Target, an HTH iclR-type domain-containing protein from Streptosporangiaceae (possibly just one domain of it): MSQMSHETFDLSPDQAAVFQAVSQLESSADGPGHLPQIAREAGVGPERARQVLDELTRELGLVIAMDDPRNPDEGPFYRVQSLR

Starting antibody Fv: VH: QVQLVQSGGEVKKPGASVKVSCKASGYSFTKSAISWVRQAPGQGLEWMGWIFANSGKTNYEQKFQGRVTMTTDTSTGTAYMELRSLTSDDTAVYYCARMNFKLYRGVLQGIMDVWGQGTTVTVSS VL: DIQLTQSPDSLAVSLGERATINCKSSQSLLSSRYGKNYLAWYQQKPGQPPKLLIYWNTVRFSGVPDRFSGSGSGTDFTLTISSLQAEDVAVYYCQQSLINPFTFGGGTKVDIK

Antibody residues carry H: or L: for the heavy or light chain and are numbered sequentially along each; unprefixed residues are the target's. The site centres on the F9–L11 strand and the helix after it. In CDR-H3, H:F101 and H:L103 pair backbone to backbone with L11 and F9, and H:K102 forms a salt bridge with D10. CDR-H2 reaches P13, D14, A17, A42 and G43. All structures and outcomes here are computed predictions, untested by experiment.

Trial 1 makes H:S55P in CDR-H2, where the serine only grazes D14. Predicted binding is weaker than for the starting design. The variant cannot be placed reliably on the target; proline may restrict the loop beside H:N54, which hydrogen-bonds to D14.

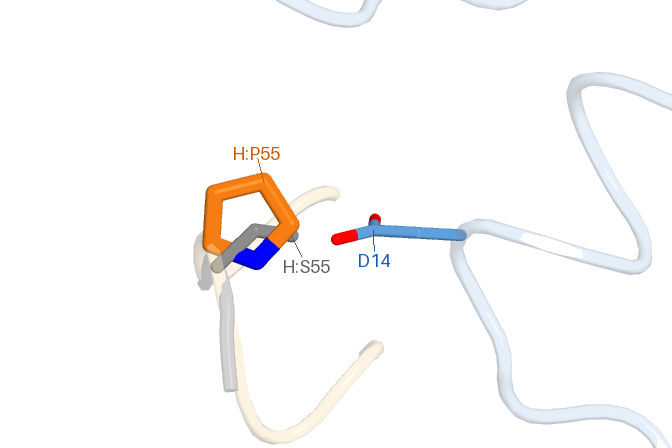
H:S55P near D14, with the old side chain gray, the new one orange and target residues blue. Each close-up shows one of several predicted models, with close polar atoms joined by dashes; the description keeps to bonds found in a majority of the models.

Trial 2, H:L103I, changes the leucine nestled against L11, F19 and L62. The modelled interaction gets much weaker, leaving no trustworthy structure. Isoleucine is just as hydrophobic but branches closer to the backbone, so shape probably matters here.

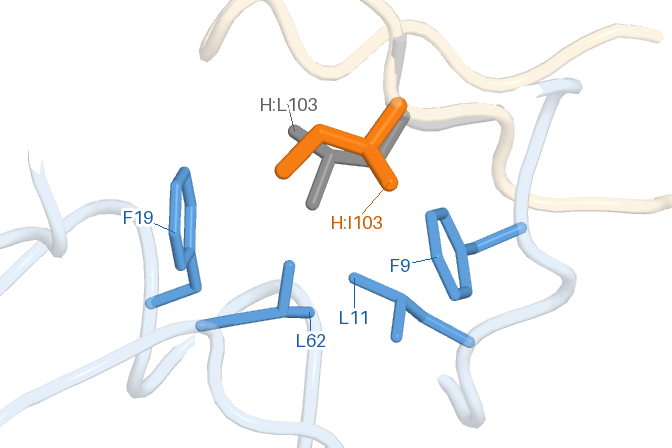
H:L103I among F9, L11, F19 and L62.

Trial 3 is H:G106L, at a CDR-H3 glycine that brushes F19 and L83. This is expected to enhance affinity and becomes the best design so far. Leucine contacts M4, F19, V80 and L83, apparently covering a hydrophobic patch that glycine leaves open, and H:L103 also settles against F9.

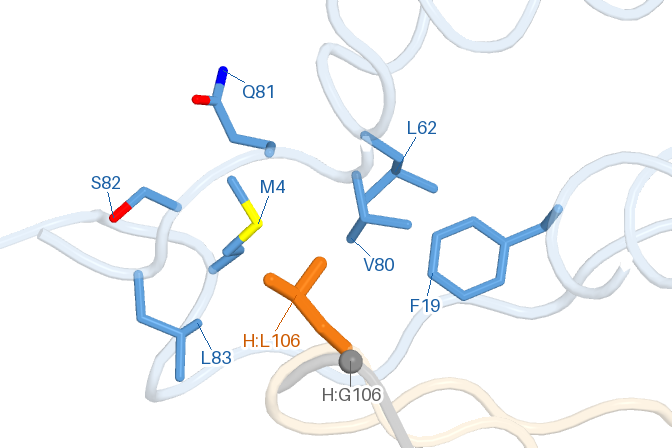
H:G106L with M4, F19, V80 and L83.

Trial 4 replaces that leucine, and its contacts around F19 and V80, through H:L106P. Predicted binding is far weaker, and no dependable complex emerges. Proline likely shortens the side chain's reach while constraining the loop.

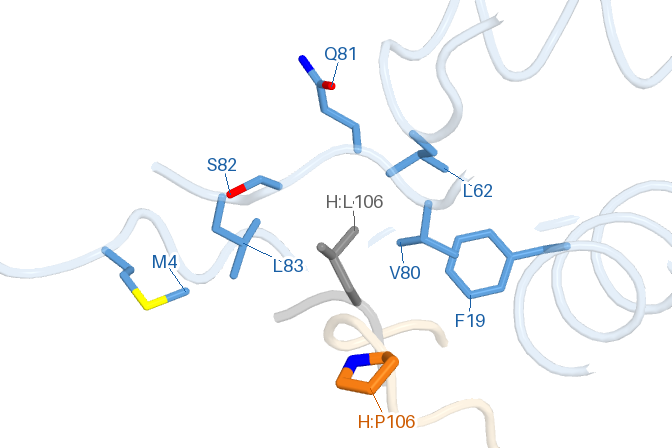
H:L106P with M4, F19, V80 and L83.

Trial 5, H:N100K+H:I111V, alters two CDR-H3 residues without lasting target contacts. The modelled interaction is about unchanged, and neither substitution is kept. Lysine reaches D10 to no evident benefit, while valine stays off the target.

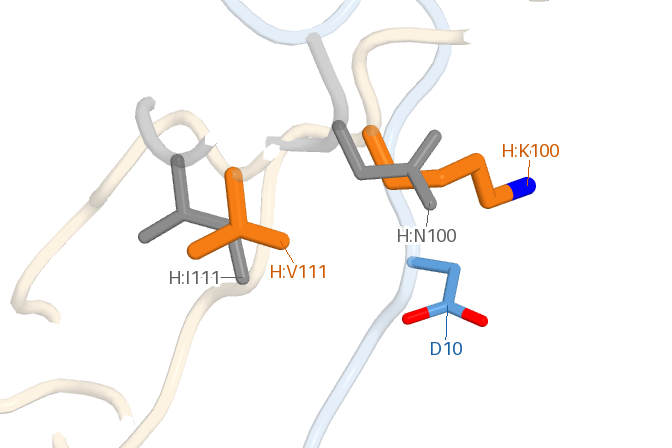
H:N100K+H:I111V, shown with D10.

Trial 6 makes H:R105L. This arginine hydrogen-bonds to the S5 backbone and rests against S5 and L83. The variant is expected to be a weaker binder. Leucine touches H6 and L83, which in this design may not repay the lost hydrogen bond.

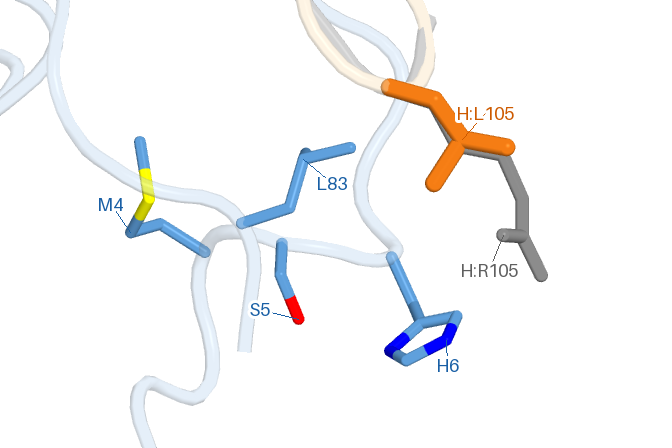
H:R105L beside S5, H6 and L83.

Trial 7 combines H:N100K+L:F61H, the latter in CDR-L2; neither original residue steadily touches the target. Predicted binding stays about the same, so the pair is dropped. Histidine remains uninvolved, while lysine forms a salt bridge with D10. That perhaps adds little because H:K102 already pairs with this charge.

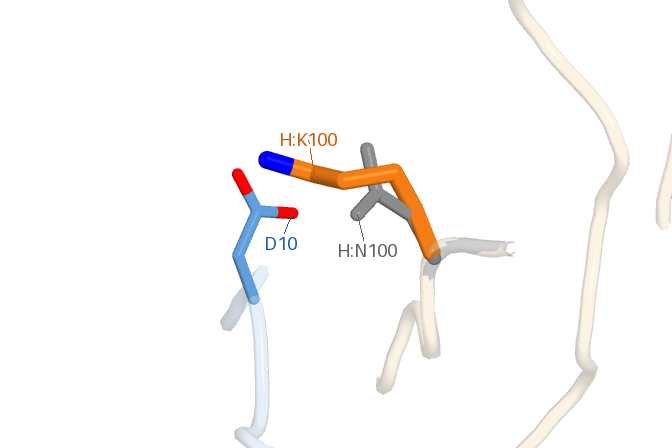
H:N100K next to D10.

Trial 8 is H:M99L+H:L106R. The methionine makes no consistent target contact, while the leucine covers M4, F19, V80 and L83. The modelled interaction gets stronger, and both substitutions carry forward. Arginine retains V80, hydrogen-bonds to S23 and forms a salt bridge with E26, so it seems suited to a hydrophobic patch with a polar rim. Elsewhere, H:A33 gains P13 and H:L103 loses its packing against F9. H:L99 stays off the target but could contribute indirectly.

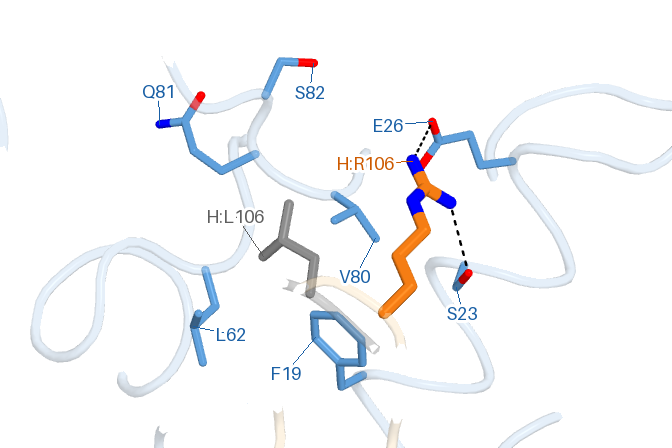
H:L106R with F19, S23, E26 and V80.

Trial 9, H:L103I+H:Y104F, changes the leucine against L11, F19 and L62 and the tyrosine against H6. The pair is expected to reduce affinity. Isoleucine preserves the leucine's contacts, and phenylalanine spans H6, E7 and T8. However, H:R106 trades its E26 salt bridge for a bond to the Q81 backbone, and H:F101 loses packing against L11. Such shifts may outweigh the gains.

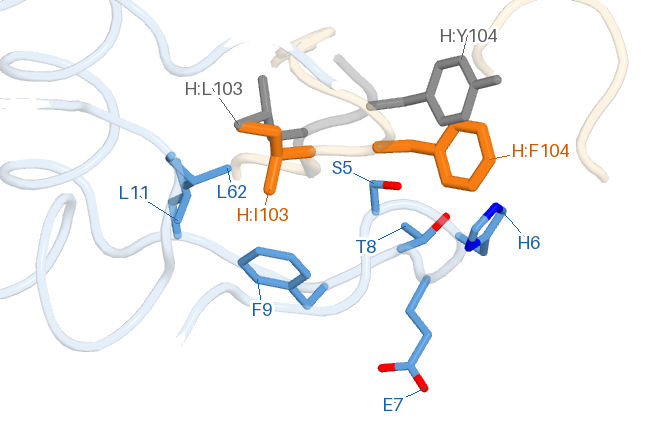
H:L103I+H:Y104F along H6–F9, with L11 and L62.

Trial 10 applies H:F101I+H:L103F to both strand-pairing residues: the first lies against L11, P13 and A16, the second against L11, F19 and L62. Predicted binding is much weaker, with no reliable placement. A ring at H:103 may crowd its pocket, though the two effects are not separated.

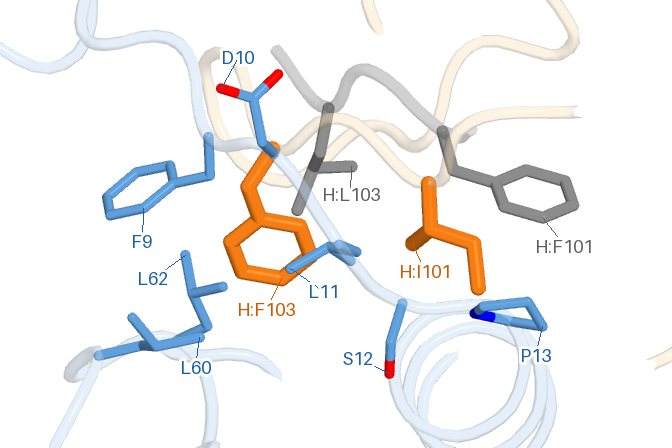
H:F101I+H:L103F laid onto the earlier design's pose, near F9, L11, P13 and L62.

Trial 11 is H:F52R+H:F101I. Both phenylalanines touch P13, and H:F101 also meets L11 and A16. Expected affinity hardly moves, and the best design so far stands. Isoleucine keeps the L11 backbone bond and the packing against L11 and A16, while arginine bonds to the A42 backbone. The ring at H:101 thus looks dispensable, at least in this combination.

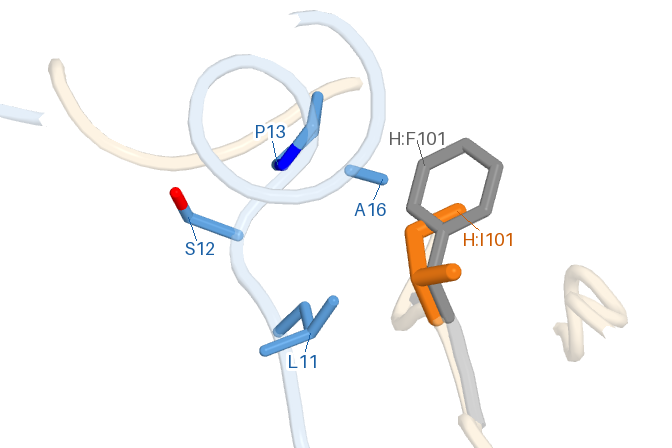
H:F101I beside L11, P13 and A16.

Trial 12, H:K31I+H:L103H, changes a CDR-H1 lysine skimming S12 and P13, plus the leucine in the L11/F19/L62 pocket. The variant is expected to be a far weaker binder. Its binding geometry is uncertain, but putting polar histidine among hydrophobic residues is a plausible cause.

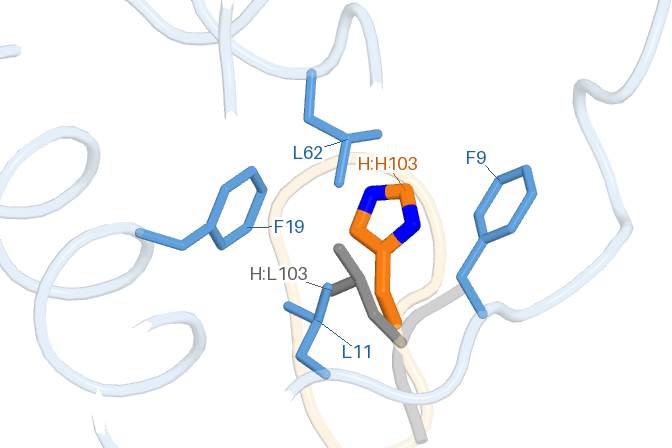
H:L103H among F9, L11, F19 and L62.

Trial 13 makes H:S55K+H:L108W, at the serine near D14 and the leucine resting on A16. The modelled interaction gets much weaker, and no contacts can be trusted. Tryptophan may be too bulky against the helix, although the lysine could also be responsible.

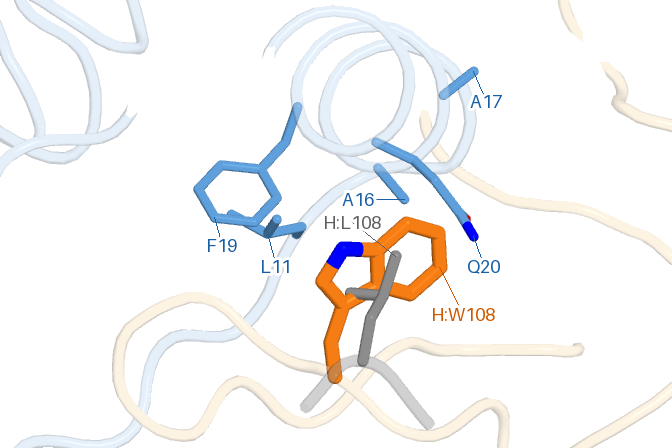
H:L108W laid onto the earlier design's pose, near A16, F19 and Q20.

Trial 14, H:Y104E+H:L108F, replaces residues touching H6 and A16, respectively. This is expected to reduce affinity sharply, and the complex cannot be modelled with confidence. Glutamate may be repelled by nearby E7, and a ring at H:108 may again crowd the helix.

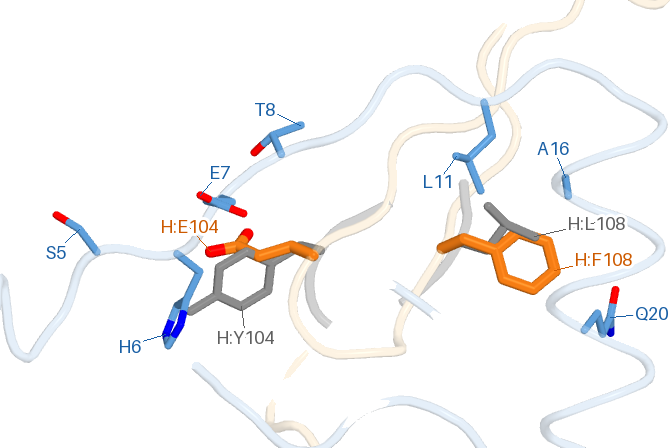
H:Y104E+H:L108F with H6, E7, A16 and Q20.

Trial 15 is H:R105L+L:K36L. The arginine now only skims S5, F19 and L83, and the CDR-L1 lysine has no stable target contact. Predicted binding is stronger, making this the best design so far. H:L105 meets H6 and L83, while L:L36 stays off the target. H:L103 regains packing against F9, and H:R106 gains L62 and the Q81 backbone while losing its E26 salt bridge. Unlike in trial 6, H:R105 has no S5 hydrogen bond to lose, which might explain the reversal, as might an indirect effect of L:K36L.

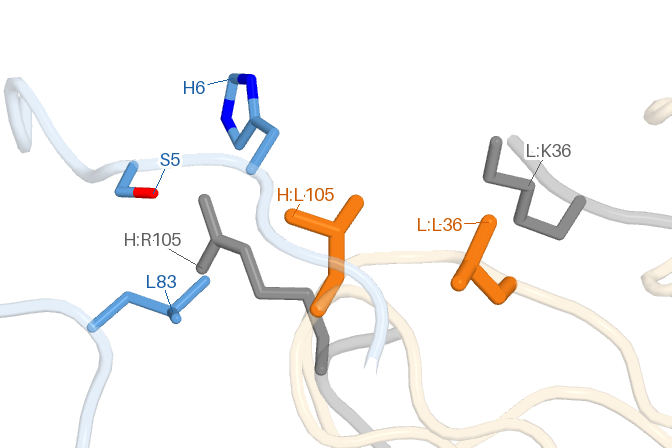
H:R105L+L:K36L, shown with S5, H6 and L83.

Trial 16, H:K31S+H:Y104R, changes the lysine at the edge of S12 and P13 and the tyrosine against H6. The modelled interaction gets weaker. Serine stays peripheral, and arginine adds a bond to the H6 backbone. Meanwhile, L:R33 loses V80 and L:Y34 loses its bond to the L83 backbone, suggesting a local gain at the light chain's expense.

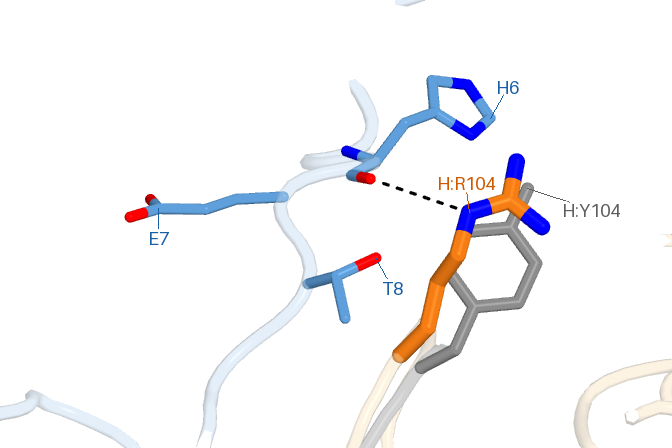
H:Y104R beside H6, E7 and T8.

Trial 17 makes H:Y104R+L:R33E. The tyrosine contacts H6, while L:R33 touches V80 and forms a salt bridge with E26. A weaker binder is expected. H:R104 again bonds to the H6 backbone, but glutamate holds no target contact, plausibly because E26 repels it. The bond from L:Y34 to L83 also disappears again.

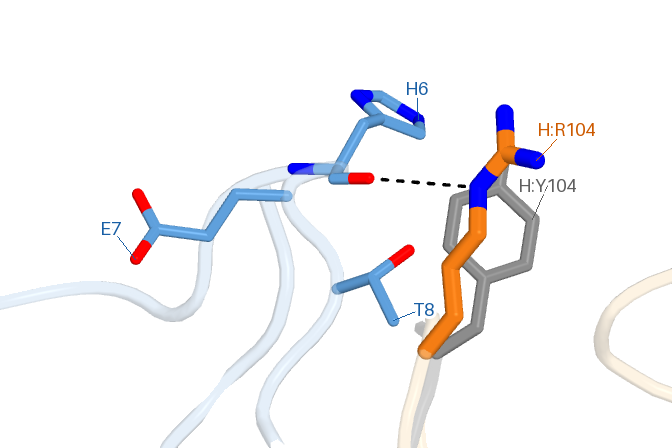
H:Y104R with H6, E7 and T8.

Trial 18, H:N54F+H:L103I, changes an asparagine now only grazing D14 and the leucine against F9, L11, F19 and L62. Predicted binding is weaker. Phenylalanine finds no steady partner, isoleucine keeps the leucine's contacts, and H:Y104 gains E7 and T8. Apart from a lost bond between L:Y34 and L83, the contacts offer little explanation.

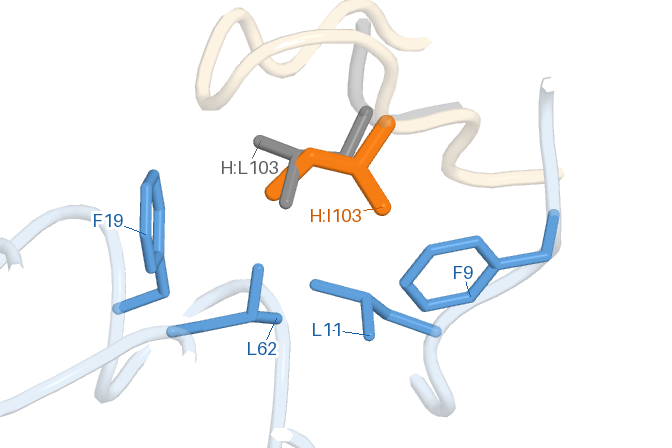
H:L103I with F9, L11, F19 and L62.

The overall best is the trial 15 design, carrying H:M99L+H:R105L+H:G106R+L:K36L: VH: QVQLVQSGGEVKKPGASVKVSCKASGYSFTKSAISWVRQAPGQGLEWMGWIFANSGKTNYEQKFQGRVTMTTDTSTGTAYMELRSLTSDDTAVYYCARLNFKLYLRVLQGIMDVWGQGTTVTVSS VL: DIQLTQSPDSLAVSLGERATINCKSSQSLLSSRYGLNYLAWYQQKPGQPPKLLIYWNTVRFSGVPDRFSGSGSGTDFTLTISSLQAEDVAVYYCQQSLINPFTFGGGTKVDIK

Its predicted binding is far stronger than the starting design's, with moderate confidence in the modelled interface.

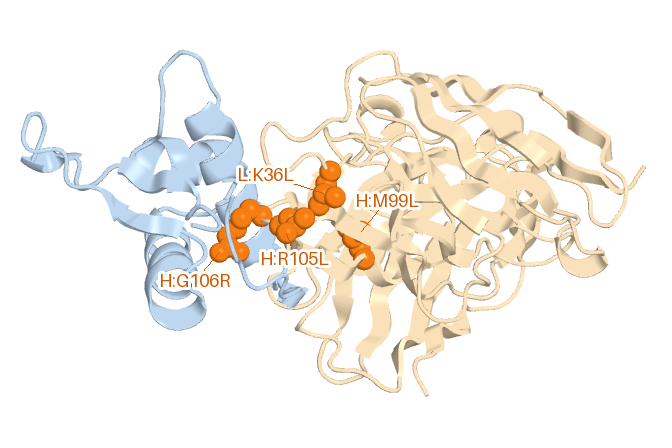
The final complex, with the target pale blue, the binder pale orange and side chains that differ from the start as orange spheres.

For this target, the predictions favor a CDR-H3 that pairs with the F9–L11 strand through H:101 and H:103, with a lysine between them facing D10. H:103 prefers leucine, whereas H:101 accepts phenylalanine or, alongside H:F52R, isoleucine. H:106 benefits from a long side chain reaching the F19/V80 patch: leucine helps alone, and arginine does better still in the company of H:M99L. The favored surroundings are tyrosine at H:104, leucine at H:108, arginine at L:33 facing E26 and tyrosine at L:34 bonding to L83. Leucine at H:105 depends on context.

The predictions disfavor proline at H:55 or H:106 and every tested replacement of H:L103. On the evidence of combined substitutions only, they also argue against aromatic residues at H:108, charged residues at H:104 and an acidic residue opposite E26.